Student: The target is a DUF429 domain-containing protein from Roseivirga, with this sequence: MVCGIDYGSKMAGTTSVCYIKEGVVKIERSTKKQDADAMILAFCQREQPELIALDAPLSLPGVYSAKDGFQDYFYRVCDKELKAMSPMFLGGLTARAMKLKAMLSEIKIIEAYPVFRAKALELHKFGYRGKTPDIKAILNKLGGVFATAEILSSHDMDALLCLEIGQRFLQKKTQRSGLVEEGVIYY

The starting minibinder is: PDEDELEEFRRGIEELIEVAAEQARKNGKASPKQIERILRAIRQFPENHPDEFFERMRRKKKYRR

Predicted starting complex, target first:
């Protein structure tokens, strides 16, 4: 079973975990002053996902590795190709994501980028990440089980898109950007 | 950037140093000298690229990933 995670600040209440149980999309949400990493770890122990699609950098630019041939101090190739935010600018978020992956070493974790997926699906036409998104229209565009989702925030929506990416990854229907030795984003 | 933003960034860099050290040790492919070089590069990142970094960081504050 697969889950998608929109990964927010540790205590801000902006992390959503999205998964499917008994044919229905379920969403688990952090609250303010709740440790979002503890919530994710408890979720993993309880539901035991085989794949996590996570919206956060899982690696640093290759210049910070032992390997030669990298010179960019800000961006990985995947970040440049998808116009994603630098792992270095995200700082502590990147560090937390990398630690989380290391702690969950028995679970496959892929880096997802729901903003780029939303762009490919033209979800901006339905107010994606806007003030008054047409949630029903977006859910209908995704179709299938995703239409059962009860979206309460843009974080829920991004987690749902991460789940959609994760399901397509298992079907070998995702695209990817980046270099295996530096970092790969699926979308 | 104000002093609170700078302090938050510095804390983020220290956290990156911690995770990079742990990752490098677990991989076993890097020598002690290579690990030291990697950690030094991360530690020195703010000092080596201040203007470019803070200009790009300013943009980030308007948007999440």
């Amino acid at each position: 079973m697969v889950c998608g995670i929109d990964y927010g600040s540790k205590m801000a209440g902006t992390t959503s975990v999205c998964y499917i149980k008994e044919g229905v999309v379920k969403i688990e949400r952090s609250t303010k002053k709740q440790d979002a990493d503890a919530m994710i770890l408890a979720f993993c122990q309880r539901e035991q996902p085989e794949l996590i699609a996570l919206d956060a950098p899982l690696s640093l630019p290759g210049v910070y590795s032992a390997k030669d041939g990298f010179q960019d101090y800000f961006y990985r190739v995947c970040d440049k190709e998808l116009k994603a935010m630098s792992p270095m600018f995200l700082g502590g978020l990147t560090a937390r994501a990398m630690k989380l992956k290391a702690m969950l070493s028995e679970i496959k974790i892929i880096e997802a980028y729901p903003v780029f997926r939303a762009k490919a699906l033209e979800l901006h036409k339905f107010g994606y990440r806007g003030k008054t998104p047409d949630i029903k229209a977006i859910l209908n565009k995704l179709g299938g089980v995703f239409a059962t989702a009860e979206i309460l925030s843009s974080h829920d929506m991004d987690a749902l898109l991460c789940l959609e990416i994760g399901q397509r990854f298992l079907q070998k229907k995702t695209q990817r950007s980046g270099l295996v030795e530096e970092g790969v984003i699926y979308y | 950037p104000d002093e609170d933003e700078l302090e938050e960034f510095r804390r983020g860099i220290e956290e990156l140093i911690e995770v990079a050290a742990e990752q490098a040790r677990k991989n076993g492919k890097a020598s002690p000298k290579q690990i030291e070089r990697i950690l030094r590069a991360i530690r020195q990142f703010p000092e080596n690229h201040p203007d470019e970094f803070f200009e790009r960081m300013r943009r980030k504050k308007k948007y999440r990933r």

Tutor: None of these binders has been made or tested, so every structure and binding effect is a prediction.

Student: What does Phe45Asp do to the starting binder?

Tutor: Phe45, in the binder's second helix, rests against target Tyr73, Phe74 and Met88. With aspartate, predicted affinity is lower, and the binder cannot be placed reliably. A small charged group probably suits this greasy patch poorly, so the starting design stays.

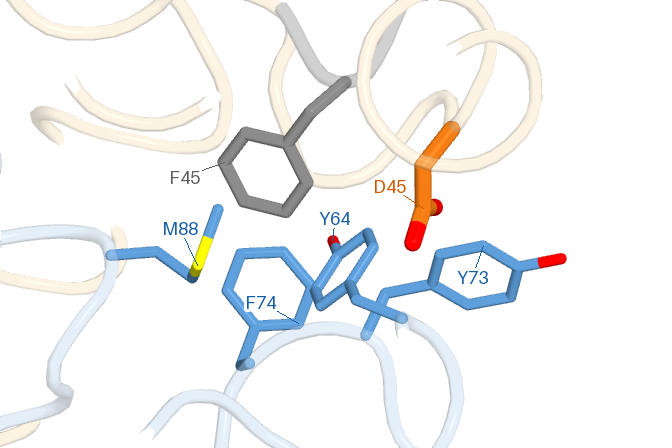
Phe45Asp near target Tyr73, Phe74 and Met88, with the old side chain gray, the new one orange and target residues blue. Throughout, dashed lines are the polar contacts of just the one model drawn; the text counts only contacts that most of the models share.

Student: What about Arg37Tyr, Ile38Val and Lys60Pro together?

Tutor: In the second helix, Arg37 grazes target Ser65 and Ala66, while Ile38 contacts both and Tyr64. Binder loop residue Lys60 lies against target Met85, Phe89 and Leu90, hydrogen-bonding to the Phe89 backbone. This design comes out behind in the prediction, with an uncertain pose. Valine is shorter and proline cannot donate that bond, but neither can be singled out.

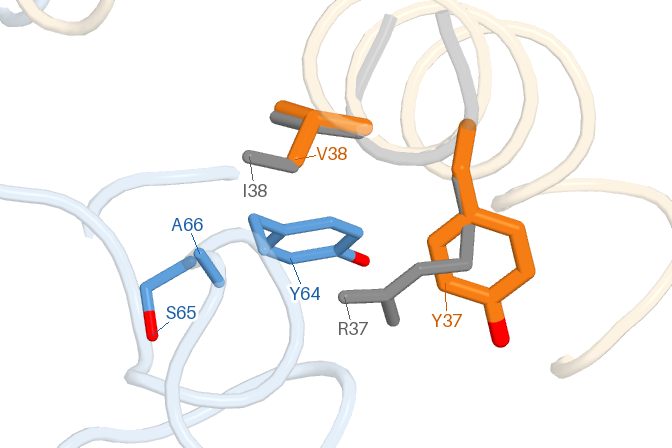
Ile38Val and Arg37Tyr beside target Tyr64, Ser65 and Ala66.

Student: And Glu18Lys with Glu52Pro?

Tutor: Glu18, in the first helix, forms a salt bridge with target Lys99; Glu52, in the third, touches target Phe74. Predicted affinity is lower for the pair, and no dependable pose emerges. Lysine could repel the target's lysine, and proline could disturb the helix.

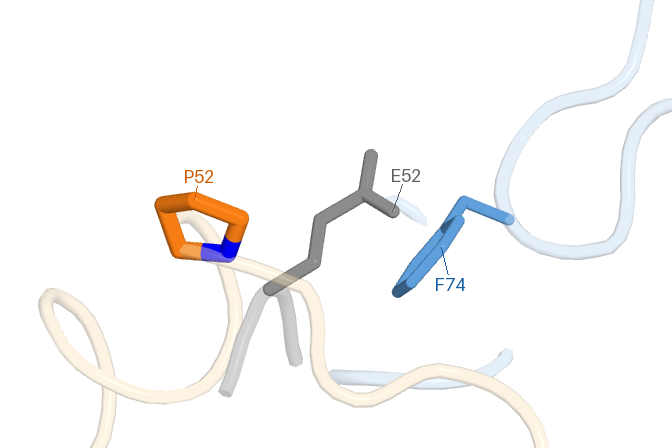
Glu52Pro next to target Phe74.

Student: How do Phe53Tyr and Arg64Ser fare?

Tutor: Phe53, in the third helix, meets target Phe89. Arg64, in the binder's tail, hydrogen-bonds to target Ser154 and His155 and pairs with Asp158, but sits near the like-charged Arg129. The design comes out ahead in the prediction and becomes the best design so far. Tyr53 keeps the contact with target Phe89, joined by binder Met57, while the serine makes no lasting contact. Relief of charge repulsion may help, though the mutations are not separated.

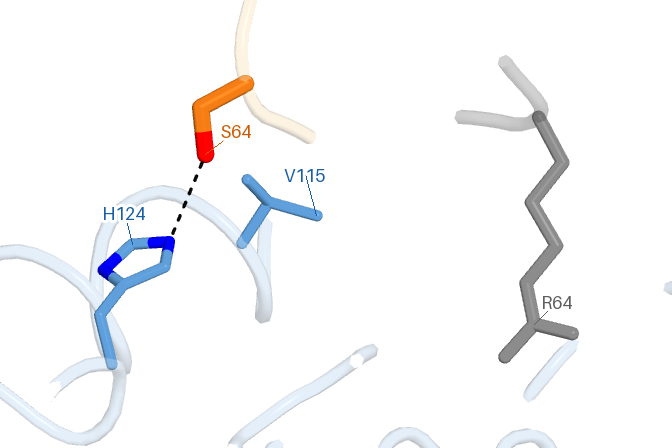
Arg64Ser with target Val115 and His124.

Student: Building on that, what does Ile42Leu do?

Tutor: Ile42, in the second helix, leans on target Tyr64. Leucine gives lower predicted affinity, so isoleucine stays. The tyrosine contact survives, but binder Met57 leaves target Phe89 as other contacts form nearby. Side-chain shape may matter, since the two residues are equally large and similarly hydrophobic.

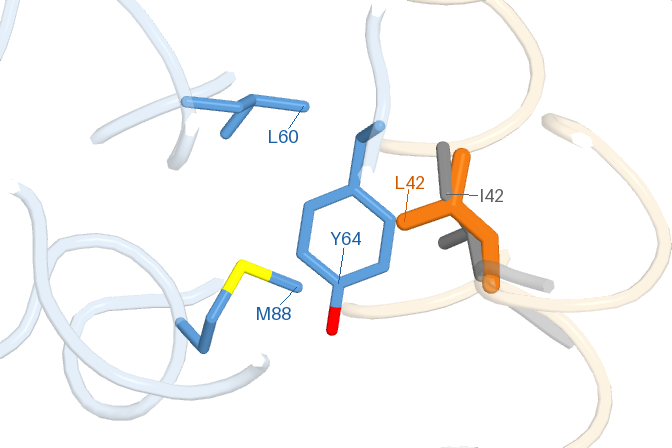
Ile42Leu among target Leu60, Tyr64 and Met88.

Student: What happens with Leu16Lys?

Tutor: In the starting complex, Leu16 of the first helix nestles against target Met88, Gly91, Thr94 and Ala95. Predicted affinity is much lower with lysine, and the binder's position becomes uncertain. This largely nonpolar site probably cannot accommodate a longer, charged side chain.

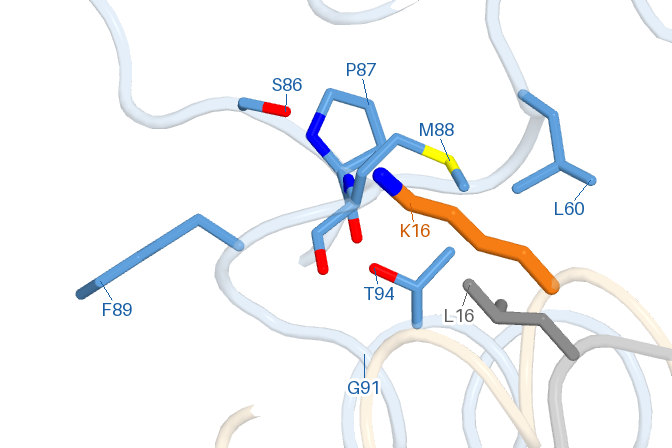
Leu16Lys near target Met88, Gly91 and Thr94.

Student: What if the binder's Ser64 changes again, with Ser64Gly?

Tutor: That serine has no persistent partner on the target. Glycine comes out ahead in the prediction, giving a new best design so far. It only brushes target Met85, Val115 and Arg129, but the pose shifts: binder Glu8 reaches target Ser9 and Lys10, while binder Tyr53 and Met57 leave target Phe89. A more flexible tail may let the binder settle differently.

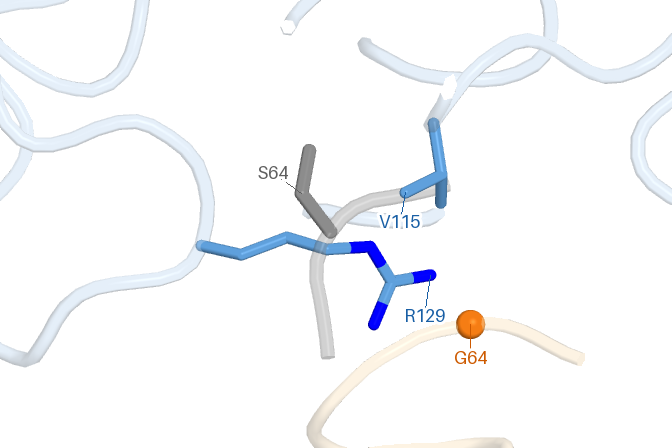
Ser64Gly near target Val115 and Arg129.

Student: How about Val19Ala, Glu47Asn and Arg65Leu?

Tutor: Val19, in the first helix, contacts target Ala95, Met98 and Lys99, and Glu47, in the second, touches target Phe89. The binder's terminal Arg65 forms salt bridges with target Asp55 and Glu111. This combination falls far behind in the prediction and lacks a trustworthy pose. Leucine cannot pair with those acids, a plausible cause, though the other mutations may contribute.

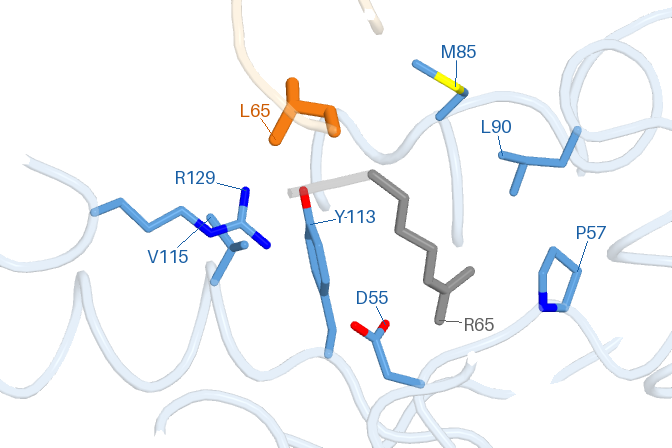
Arg65Leu with target Asp55, Pro57 and Tyr113.

Student: What does Glu15Leu change?

Tutor: Glu15, in the first helix, only skims target Ala95, Arg96 and Lys99. Predicted affinity is higher, and this becomes the best design so far. Leucine sits firmly against all three, probably covering the alanine and the hydrocarbon stems of the basic residues. Nearby positive charges evidently need not call for an acid.

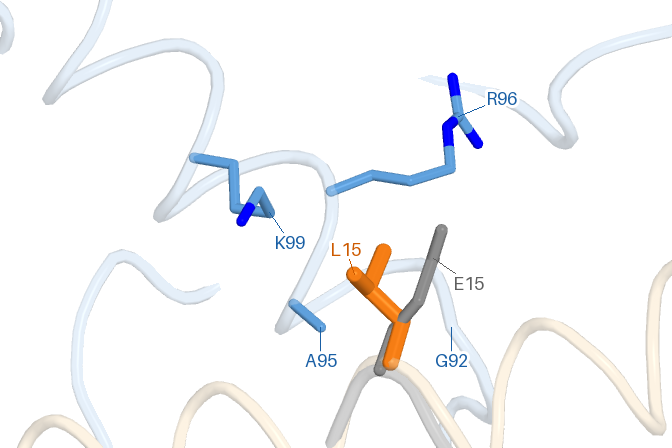
Glu15Leu beside target Ala95, Arg96 and Lys99.

Student: And Asn48Val?

Tutor: Asn48, at the end of the second helix, hydrogen-bonds to the backbone of target Met88. The mutation leaves the design far behind in the prediction. Valine makes no regular target contact, and the binder also loses hydrogen bonds to the backbones of target Tyr64 and Phe89. The asparagine's amide likely helps hold this pose.

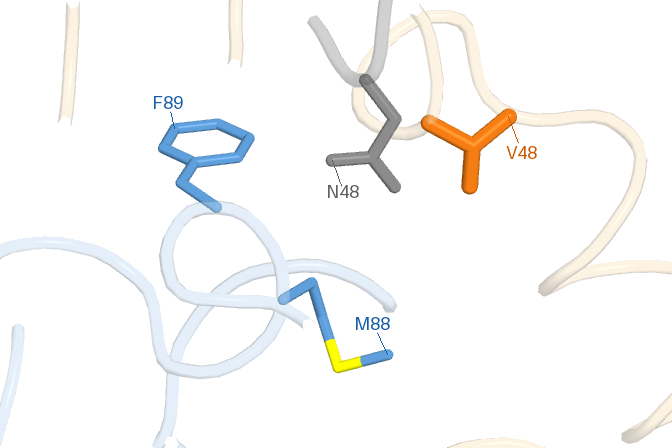
Asn48Val near target Met88 and Phe89.

Student: What about giving position 12 a side chain, with Gly12Asp?

Tutor: Gly12, in the first helix, lightly touches target Gly91 and Gly92. With aspartate, predicted affinity is far lower. The new side chain presses on target Gly92, while binder Leu15 loses target Ala95 and Arg96. The two helices probably approach too closely here to fit a charged group.

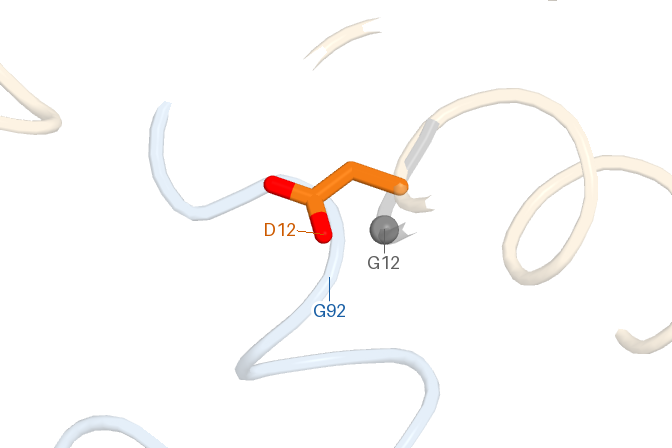
Gly12Asp against target Gly92.

Student: How does Lys62Arg do?

Tutor: Lys62, in the binder's tail, hydrogen-bonds through its backbone to target Arg129. Although the charge is preserved, arginine comes out far behind in the prediction. That bond disappears, as does the one from binder Glu8 to target Lys10. The contacts do not explain why so similar a side chain disrupts them.

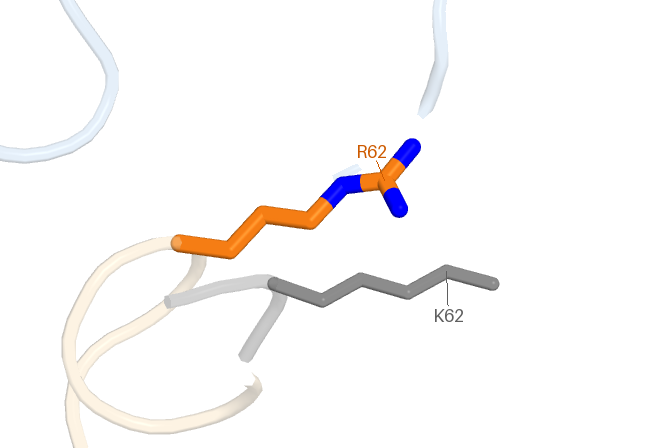
Lys62Arg, with no target residue close enough to be drawn.

Student: And Ile42Val together with Lys62Leu?

Tutor: By now Ile42 contacts target Tyr64 and Met88, and Lys62 has its backbone bond to target Arg129. Predicted affinity is lower, so both original residues stay. Valine keeps the tyrosine but no longer reaches the methionine, and leucine merely grazes the arginine. Either loss could be responsible.

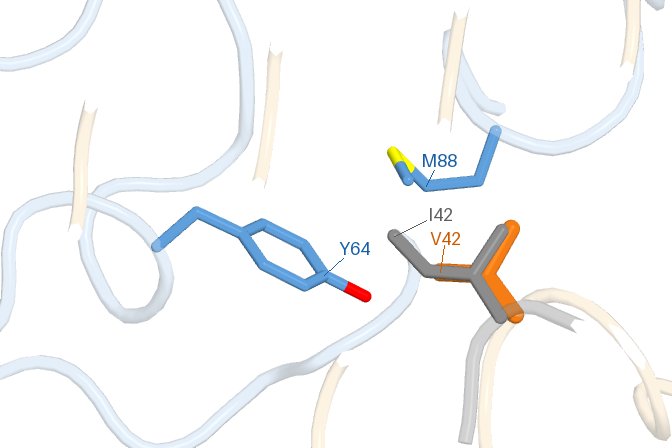
Ile42Val beside target Tyr64 and Met88.

Student: What comes of Glu8Arg, Leu15Val and Tyr53Phe?

Tutor: Glu8, in the first helix, hydrogen-bonds to the backbone of target Lys10. Leu15 covers target Ala95, Arg96 and Lys99, and Tyr53 now touches target Leu90 and Gly91. The result is much lower predicted affinity, with no reliable placement. A positive charge near the target's Lys10, a shorter reach at 15 or the missing hydroxyl at 53 might each play a part.

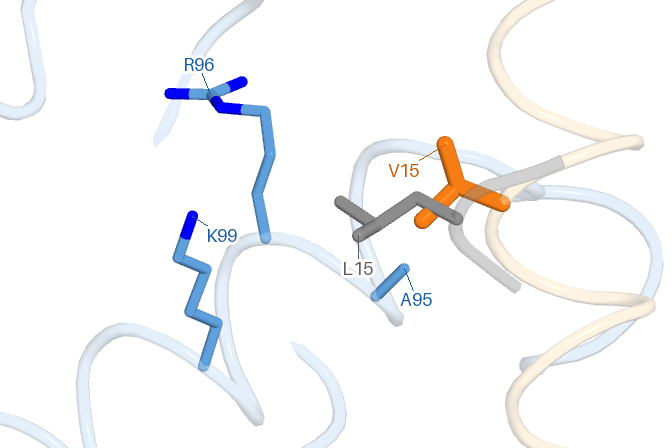
Leu15Val near target Ala95, Arg96 and Lys99.

Student: What about Leu16Phe with Gln23Val?

Tutor: Both are in the first helix, where Leu16 contacts target Met88 and Ala95 and Gln23 hydrogen-bonds to target Ser65. The pair lands far behind in the prediction, and the pose is unresolved. Phenylalanine may be too bulky for the leucine's site, but valine also gives up a hydrogen bond, so the cause is unclear.

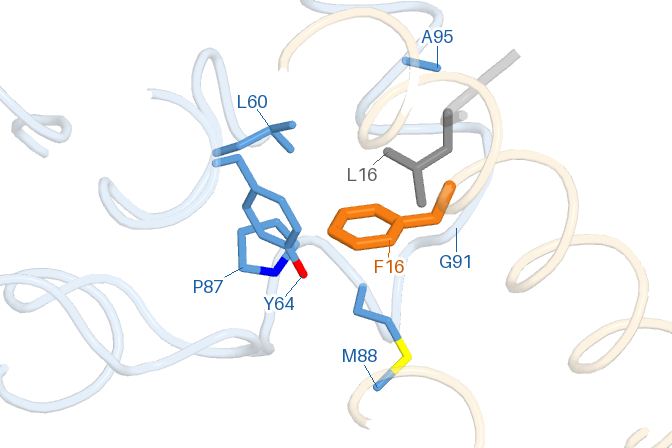
Leu16Phe among target Tyr64, Met88, Gly91 and Ala95.

Student: How do Ala24Ile, Asn48Leu and Tyr63Asp fare?

Tutor: Ala24, in the first helix, shares a backbone hydrogen bond with target Tyr64. Asn48 bonds to the target's Met88 backbone, and the tail's Tyr63 brushes target Val115 and Arg129. Predicted affinity is lower for this design. Ile24 adds contact with target Tyr64, Leu48 meets target Met88 and Phe89, and Asp63 stays peripheral. However, binder Tyr53 loses target Leu90 and Gly91. As with valine, giving up the asparagine's hydrogen bond may be costly, though it is not isolated here.

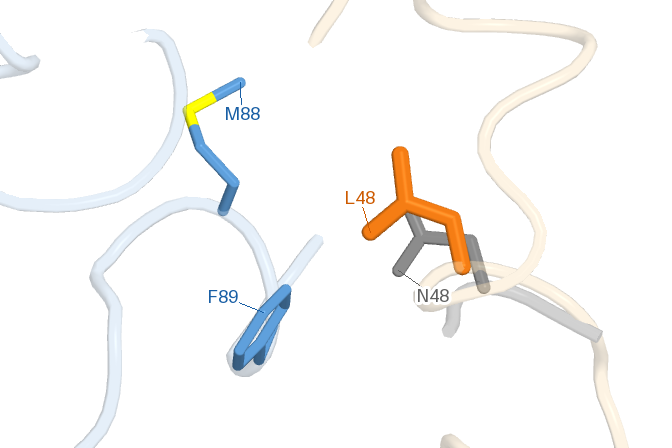
Asn48Leu beside target Met88 and Phe89.

Student: And Ala24Leu, Pro46Leu and Tyr63Arg?

Tutor: Ala24 and Tyr63 start with those same contacts, while Pro46, in the second helix, has no consistent target partner. This design comes out ahead in the prediction and is kept. Leu24 trades the backbone bond for side-chain contact with target Tyr64, Leu46 settles against target Phe74, Met88 and Phe89, and Arg63 just skims target Arg129. The pose shifts, bringing binder Ala20 onto target Tyr64 and taking Leu15 off its partners. Better hydrophobic coverage is a likely reason, but no single mutation can take the credit.

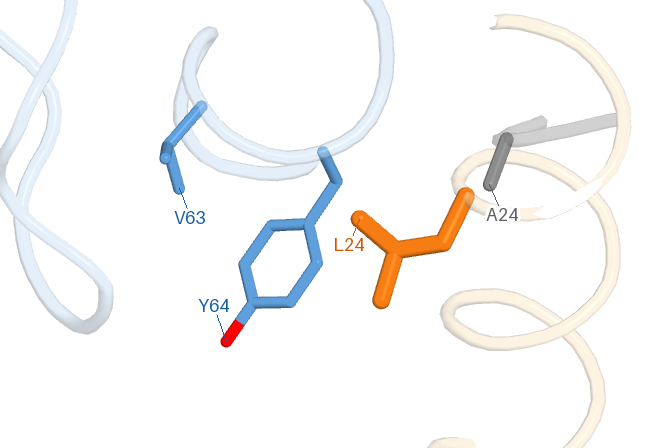
Ala24Leu beside target Val63 and Tyr64.

Student: Which design is best overall?

Tutor: That one, with a confidently modelled interface and far higher predicted affinity than the start. It carries Glu15Leu, Ala24Leu, Pro46Leu, Phe53Tyr, Tyr63Arg and Arg64Gly: PDEDELEEFRRGIELLIEVAAEQLRKNGKASPKQIERILRAIRQFLENHPDEYFERMRRKKKRGR

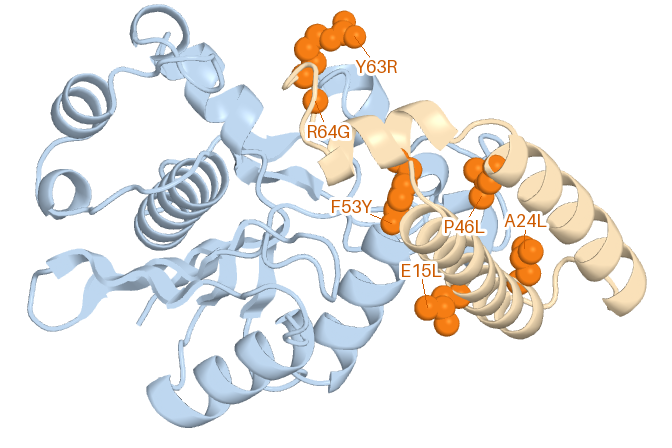
The final complex, with the target pale blue, the binder pale orange and side chains that differ from the start as orange spheres.

Student: So what does this target want from a binder?

Tutor: The predictions favor well-fitted nonpolar side chains over the target's Tyr64, Tyr73, Phe74, Met88 and Phe89. Binder Leu16, Leu24, Ile42, Phe45 and Leu46 supply much of that cover, with Val19 against target Met98. The evidence is most direct for leucine at 16, isoleucine at 42 and phenylalanine at 45, where single mutations lower predicted affinity.

They also favor positive side chains at the target's acidic patch. In the final model, binder Arg65 pairs with target Asp55 and Glu111, Arg56 with target Asp6 and Asp55, and Arg59 with target Asp6 and Asp158, although none is changed alone. In the binder's tail, the preference is for lysine at 62 and glycine at 64.

The predictions argue against charges at binder positions 12, 16 and 45, and against nonpolar replacements for Asn48. Leucine is favored over glutamate at 15. Both Asn48 and Leu15 lose their direct contacts in the final pose, however, so those preferences may depend on how the binder sits.